# Nanobody design against a Rhodobacterales toxin

The target was a toxin from Rhodobacterales, possibly a single domain of the full protein. The site was a mostly helical face with an adjoining strand, carrying both hydrophobic and charged side chains.

Target sequence: MPEIKFTNAARRDLKSIFTYSTRKWGQQQAKRYADQLFVHVEKIASDAVFSKNIPSTPRDLRQSSVGRHLIIFEQTDGQILIVRVLHEAMDITRHIGQSD

Starting nanobody: QVQLVESGGGVVQTGDSLMLSCTVSGHTSSVNVMGWFRQTPRKQREFVAAIMVITDLTIYGNSVKGRFTVSRDNAKNMVYLRMNSLKPEDTAVYFCAVSSSIRLSLFDNPDLWYWGQGTQVTVSS

A model of the two together, with the target as the first chain:
């Protein structure tokens, strides 16, 4: 099973999601949703969930849907790097730093 | 094997602040969360606070929310508990604890944790 790492941006995304979820639905529901996201990350690492390439990016990035979010990640030899955790309505290319 | 050493306990007055620290050593590669529980003689161990190693997400028990802060030093494998506005009801043995679980909804399950020896905190009127 590959090593799972998070970029600083992905960590900030998770903190924002948890803060928002706590304010909207309370801490117990926010914990359950965070658990859903982390379980999905483990499934990405074990190649147990659907994912697809993100076209037109400068890196070989992949996406996988869970709940209301998209996990944006890069897979390399022995490592899964979680790059972002974006709301499903967001424009992926604007939020992952694509050059003009 | 993981070793946990708590420090910083003692006797303080109502309204005081106190900081506990815990050094986590040994086989720490499987430690995914660090945290604190407390116990009084008549109750089961109560979840106080935890911080996830990978994400720095923090979770607090309802009785300490807004008064206590959990933090860690990544380089030193240390976890801290800053306790503000202490009340006599906070008097307890405080345990440092670690777990390999990443399930936030399970953090209040004492069976998932490896425990330190505890440090006494006593809050006088």
């Amino acid at each position: 099973m590959p090593e799972i790492k998070f970029t600083n941006a992905a960590r900030r995304d998770l903190k924002s999601i948890f803060t928002y979820s706590t304010r909207k639905w309370g801490q117990q529901q926010a914990k359950r949703y965070a658990d859903q996201l982390f379980v999905h990350v483990e499934k990405i690492a074990s190649d147990a969930v659907f994912s697809k390439n993100i076209p037109s990016t400068p890196r070989d990035l992949r996406q996988s849907s869970v709940g209301r979010h998209l996990i944006i990640f890069e897979q390399t030899d022995g490592q899964i790097l979680i790059v972002r955790v974006l709301h499903e309505a967001m424009d992926i290319t604007r939020h992952i730093g694509q050059s003009d | 094997q993981v070793q946990l050493v708590e420090s910083g306990g003692g006797v303080v007055q109502t309204g005081d602040s106190l900081m506990l620290s815990c050094t986590v050593s040994g086989h720490t590669s499987s430690v995914n969360v660090m945290g604190w529980f407390r116990q009084t003689p008549r109750k089961q161990r109560e979840f106080v606070a935890a911080i996830m190693v990978i994400t720095d997400l923090t979770i607090y028990g309802n009785s300490v929310k807004g008064r206590f802060t959990v933090s860690r030093d990544n380089a030193k494998n240390m976890v801290y508990l800053r306790m503000n506005s202490l009340k006599p009801e906070d008097t307890a043995v405080y345990f440092c604890a670690v777990s390999s679980s990443i399930r936030l909804s399970l953090f209040d399950n004492p069976d998932l944790w490896y425990w330190g020896q505890g440090t006494q905190v006593t809050v006088s009127s």

All structures and binding effects here were computed, not measured. Residues are numbered sequentially along each chain, without an antibody numbering scheme. Substitutions always refer to the nanobody, and each candidate was built on the current lead, initially the starting design.

## CDR2 and CDR3 along the helical face

The first candidate combined Thr55→Tyr, Thr58→Phe, Arg103→His and Leu104→Tyr. On the target, Thr55 had packed against Phe38, Thr58 had grazed Phe18, and Arg103 had rested on Asp35 and Val39. Leu104 had touched Lys31 and Phe38 and hydrogen-bonded to Asp35 through its backbone. The predicted effect was a large drop in binding, with no reliable pose. Four new rings may have crowded the interface, though none could be blamed individually.

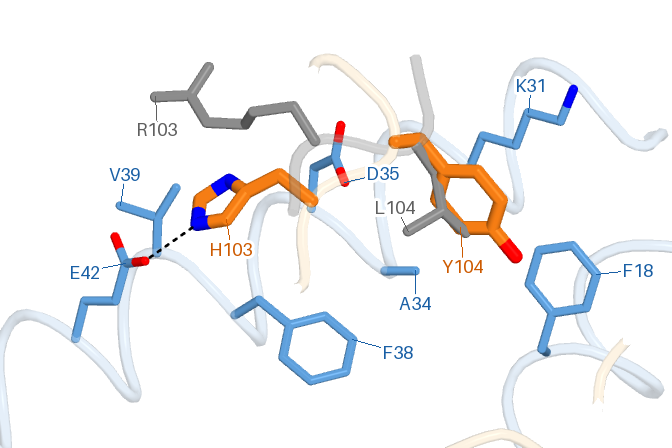
Leu104→Tyr and Arg103→His near target Asp35 and Phe38, with old side chains gray, new ones orange and target residues blue. The close-ups each come from a single predicted structure, whose polar contacts are dashed; the description keeps to bonds found in a majority of the models.

Met52→Glu replaced a CDR2 side chain lying against the target's Phe38. The modelled interface was plausibly less stable, and the nanobody could not be placed with confidence. Trading a hydrophobic contact for a carboxylate was presumably costly in this particular background.

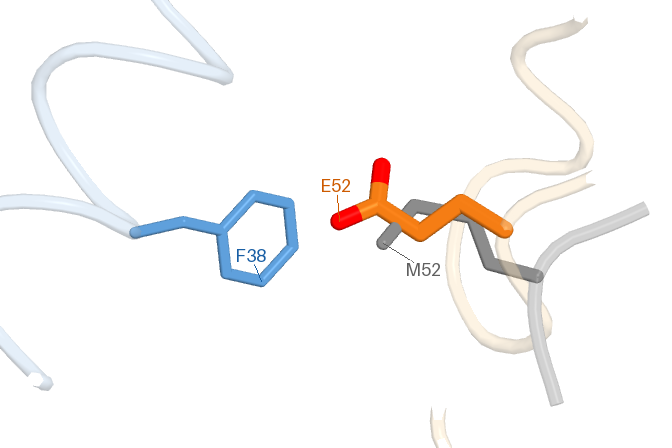
Met52→Glu beside target Phe38.

Next came Asp56→Glu with Ile102→Arg. Asp56 had only brushed the target's Lys15, while Ile102 had packed against its Glu42. The predicted interaction was greatly strengthened, and this became the current lead. Glu56 formed a salt bridge with target Arg11. Arg102 packed on Phe38 and paired with Glu42, as did the nanobody's Arg103, while Met52 lost its Phe38 contact. Better charge matching probably explained the gain, but the two substitutions were not tested separately.

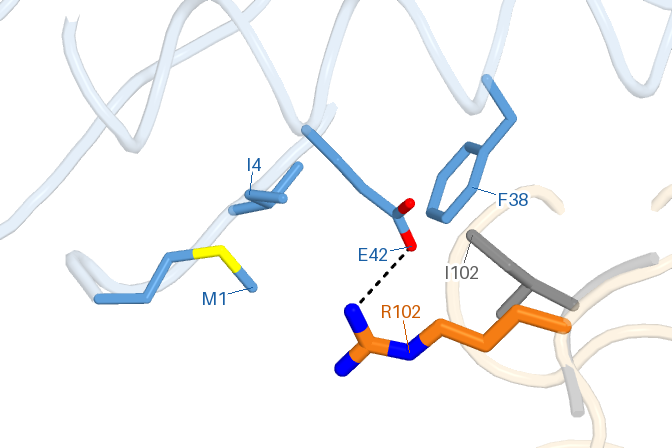
Ile102→Arg near target Phe38 and Glu42.

The following candidate carried Ile54→Arg, Thr55→Ile, Ser105→Thr and Leu106→Glu. In the current lead, Ile54 touched target Phe6 and Phe38 and made a backbone hydrogen bond to Arg11, while Thr55 touched Phe6, Leu14 and Phe38. Ser105 hydrogen-bonded to Asp35 through backbone and side chain, and Leu106 had no steady contact.

Affinity was estimated to be higher, so all four were carried forward. Ile55 added packing on target Arg11, and Thr105 kept both Asp35 bonds while reaching Lys31 and Arg32. Arg54 made only glancing contacts, and Glu106 no lasting ones. Elsewhere, Met52 returned to Phe38, Leu104 reached Phe18, and Glu56 lost its salt bridge. Extra packing at 55 and 105 may have outweighed the losses, although no substitution was isolated.

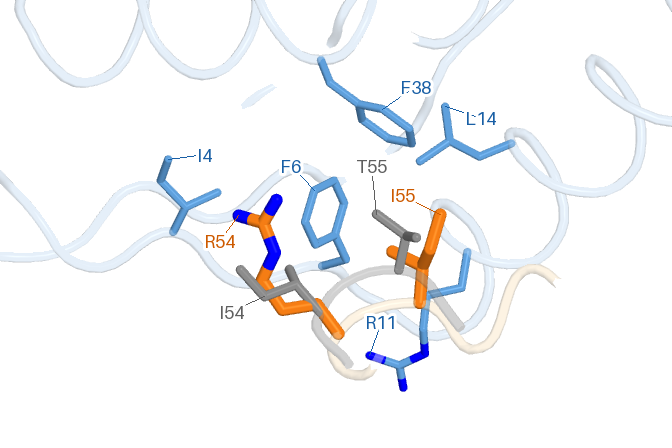
Thr55→Ile and Ile54→Arg near target Phe6, Arg11, Leu14 and Phe38.

## The middle of CDR3 and its CDR2 neighbors

Glu56→Arg, Leu57→Lys, Leu104→Thr and Thr105→Pro were tried together. On the target, Glu56 had skimmed Lys15 and Leu57 had packed on Lys15 and Phe18. Leu104 had sat among Phe18, Lys31 and Phe38, with Thr105 bonded to Asp35. Predicted binding was far weaker, and no dependable pose emerged. The new positive charges may have been repelled by Lys15, and proline lacks both the backbone NH and the hydroxyl that threonine can offer Asp35.

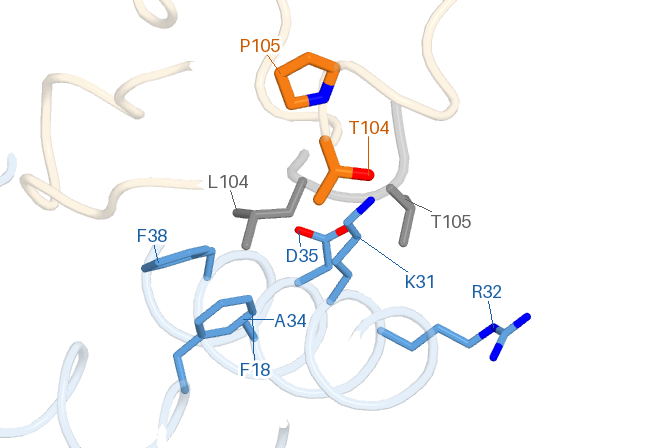
Leu104→Thr and Thr105→Pro, overlaid on the earlier design's pose, near target Phe18, Lys31 and Asp35.

Another candidate combined Ile55→Asp, Arg103→Glu, Leu104→Ile and Thr105→Tyr. Ile55 had occupied the target's Phe6, Leu14 and Phe38 patch, Arg103 had paired with Glu42, and the other two had held Asp35. In the model it badly underperformed the current lead and had no convincing placement. Possible causes included a charge in the hydrophobic patch and an acid facing Asp35 and Glu42.

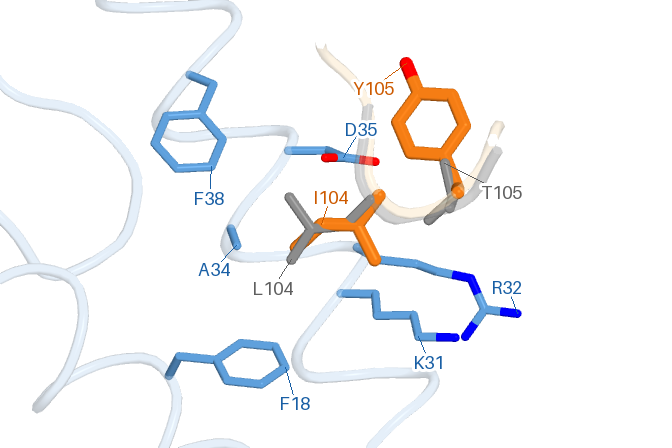
Leu104→Ile and Thr105→Tyr, overlaid on the earlier design's pose, near target Lys31, Arg32 and Asp35.

Arg54→Asn, Leu57→Gln, Arg103→Asn and Leu104→Ile came next. Arg54 had lightly touched target Ile4, Phe6 and Arg11, both leucines had packed on Phe18, and Arg103 had bridged to Glu42. The computed effect was a sharp reduction in binding, again without a trustworthy pose. Losing a salt bridge while altering both leucines could have accounted for it.

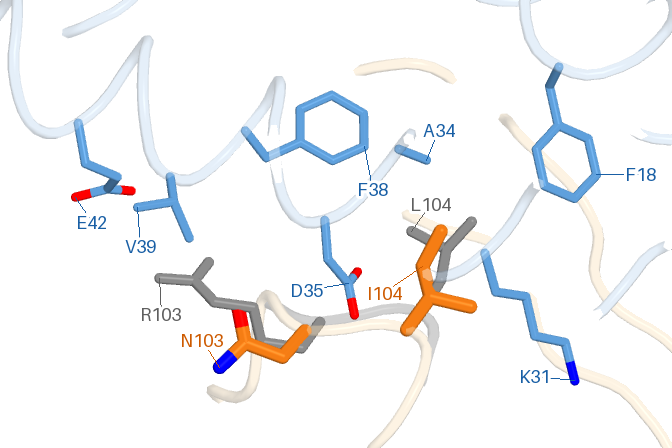
Leu104→Ile and Arg103→Asn near target Phe18, Asp35, Phe38 and Glu42.

Leu104→Gln alone changed the side chain nestled among the target's Phe18, Lys31 and Phe38. The predicted interface was far less stable, with no credible pose. A polar amide probably suited those aromatic rings poorly. Since the isoleucine and tyrosine candidates had also fared badly, leucine's shape may have mattered too, though those carried other substitutions.

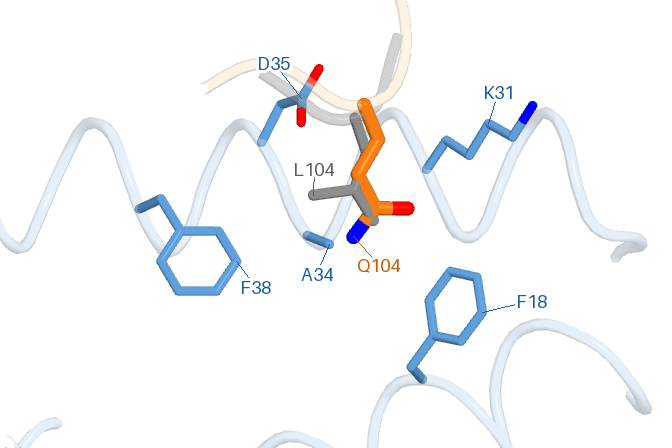
Leu104→Gln among target Phe18, Lys31 and Phe38.

## The far end of CDR3

Phe107→Ile altered a residue with no steady target contact. The modelled interaction was essentially preserved, and the current lead stayed. Ile107 just grazed the target's Lys31, apparently too lightly to matter.

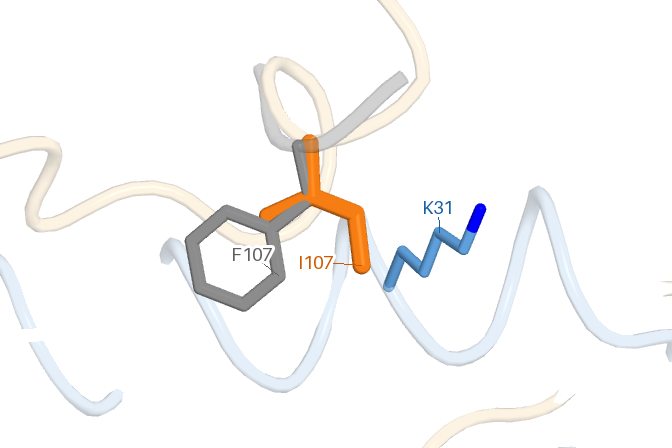
Phe107→Ile near target Lys31.

Asp111→Glu lengthened another side chain that had no lasting hold on the target. Estimated affinity was close to that of the current lead, and the substitution was not kept. Glu111 also stayed clear, so the extra carbon probably had nothing to act on.

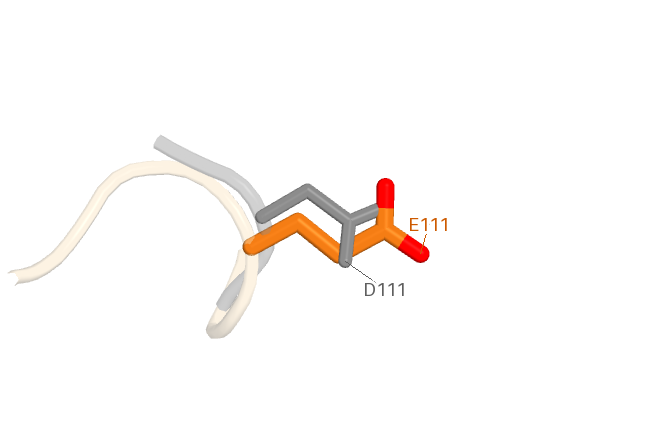
Asp111→Glu, with no target residue close enough to draw.

## Around the target's Phe18 and Phe38

Ile55→Leu, Leu57→Pro, Arg102→Thr and Leu104→Tyr formed the next candidate. Ile55 had covered target Phe6, Arg11, Leu14 and Phe38, and both leucines had touched Phe18. Arg102 by then only skirted Asp35, Phe38 and Glu42. Binding was predicted to be much weaker. Leu55 lost Arg11 and Leu14, Pro57 lost Lys15, and Tyr104 gained Ala34 but lost Phe18. Thr102 remained marginal, and Met52 left Phe38. Thinner packing across both loops was the likely cause.

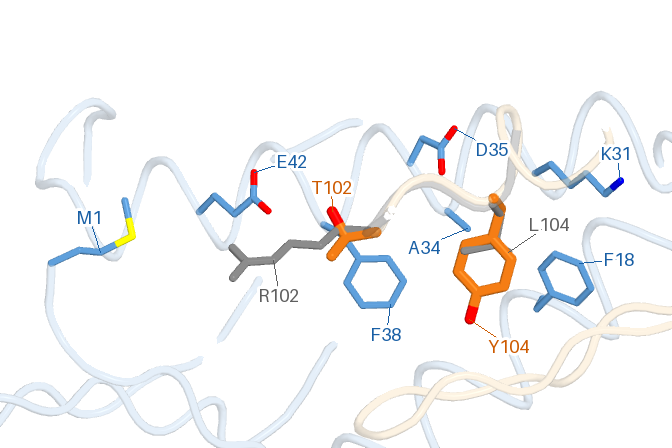
Leu104→Tyr and Arg102→Thr near target Phe18, Ala34, Phe38 and Glu42.

Arg102→Phe alone replaced that lightly engaged arginine near the target's Glu42. The modelled binder underperformed the current lead. Phe102 packed on Phe38 and Glu42, and Thr105 added packing on Asp35, but framework Tyr60 lost its backbone hydrogen bond to target Gln27. That loss, or removing a positive charge near two acids, may have outweighed the new packing.

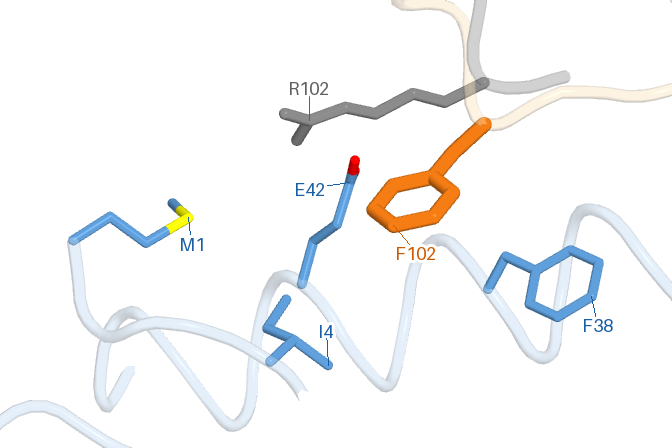
Arg102→Phe near target Phe38 and Glu42.

Arg54→Lys was paired with Ile59→Phe. Arg54 had brushed the target's Ile4, Phe6 and Arg11, while Ile59 had packed on Phe18. The predicted effect was reduced binding. Lys54 hydrogen-bonded to the Ile4 backbone and packed on Phe6, and Phe59 kept the Phe18 contact, so the contacts did not explain the decline.

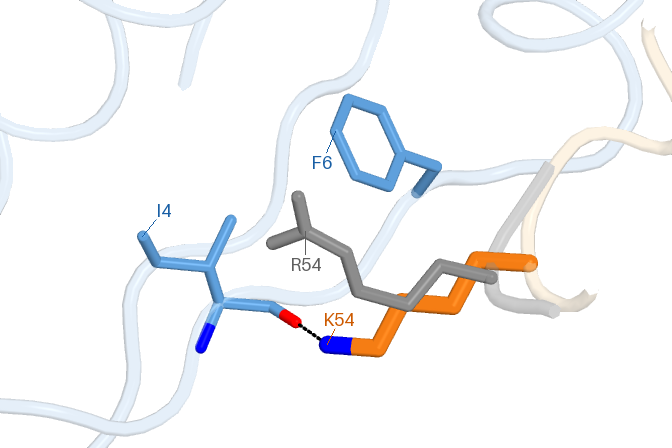
Arg54→Lys near target Ile4 and Phe6.

Ile59→Pro changed the same neighbor of target Phe18 on its own. The interface was predicted to be about as stable as before, leaving the current lead in place. Pro59 only grazed Phe18, Gln27 and Lys31. Leu57 gained Phe38 and Leu104 gained Ala34, while Ile55 lost Arg11, and these shifts may have balanced out.

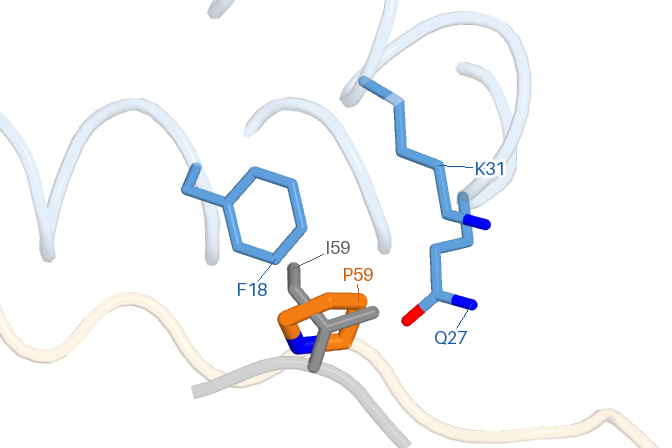
Ile59→Pro near target Phe18, Gln27 and Lys31.

Leu104→Gly, Glu106→Asp, Asp108→Pro and Leu112→Gln were then combined. Leu104 had packed between the target's Phe18 and Phe38, and Asp108 had formed a salt bridge with Lys31. The other two had no steady contacts. The computed interaction was severely undermined, with no reliable pose. Removing the leucine side chain and the salt bridge were the likeliest causes.

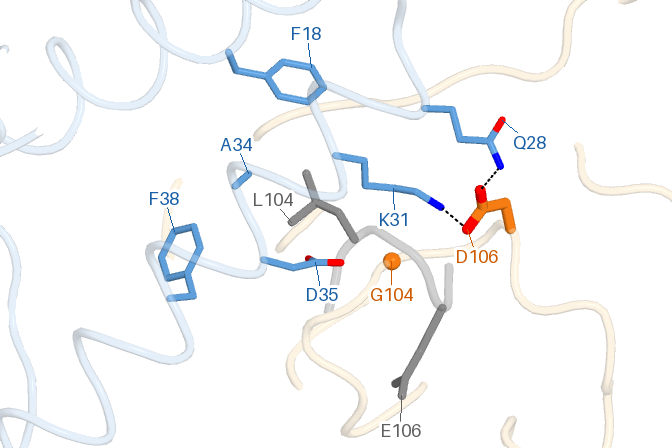
Leu104→Gly and Glu106→Asp near target Phe18, Lys31 and Phe38.

Met52→Glu was tried again, now on the current lead, where methionine also packed on the target's Phe38. Affinity was estimated to be higher, and the substitution was kept. Glu52 made no steady target contact, but Arg54 now packed on Phe38 and Ile55 gained a backbone hydrogen bond to Lys15. The benefit was probably indirect: Arg54 and Ile55, both absent in the earlier attempt, may have let CDR2 settle differently without the methionine.

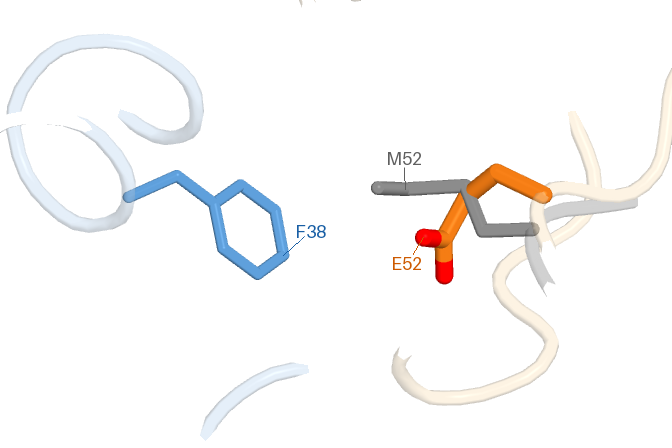
Met52→Glu beside target Phe38.

## What this target wants from a binder

The best design carried Met52→Glu, Ile54→Arg, Thr55→Ile, Asp56→Glu, Ile102→Arg, Ser105→Thr and Leu106→Glu. It had a confidently modelled interface and was predicted to bind far better than the starting nanobody.

Final sequence: QVQLVESGGGVVQTGDSLMLSCTVSGHTSSVNVMGWFRQTPRKQREFVAAIEVRIELTIYGNSVKGRFTVSRDNAKNMVYLRMNSLKPEDTAVYFCAVSSSRRLTEFDNPDLWYWGQGTQVTVSS

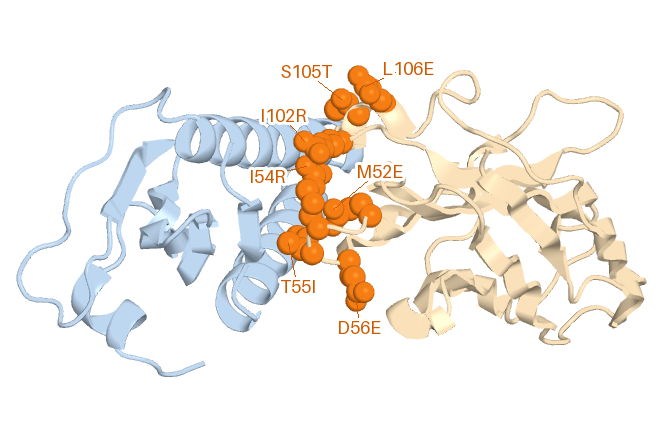
The final complex, with the target pale blue, the nanobody pale orange and side chains that differ from the start as orange spheres.

The predictions favored aliphatic side chains on the target's hydrophobic surface: Ile55 against Phe6, Leu14 and Phe38, and Leu57 and Leu104 against Phe18. Every candidate that replaced Leu104 fared far worse, although only glutamine was tested alone.

Around that core they favored complementary polar groups: Arg103 facing the target's Glu42, Asp108 facing Lys31, and a small hydroxyl residue at 105 bonding to Asp35. Backbone hydrogen bonds from Leu104 to Asp35 and from Tyr60 to Gln27 also persisted. Arginine was preferred to phenylalanine at 102, while 59, 107 and 111 tolerated the single substitutions tried.

The predictions argued against a polar residue at 104 and, on the weaker evidence of combined substitutions, against acids at 55 or 103, positive charges at 56 or 57, and proline or tyrosine at 105. Glutamate at 52 was favored only in the later background, so it should not be assumed to transfer to another design.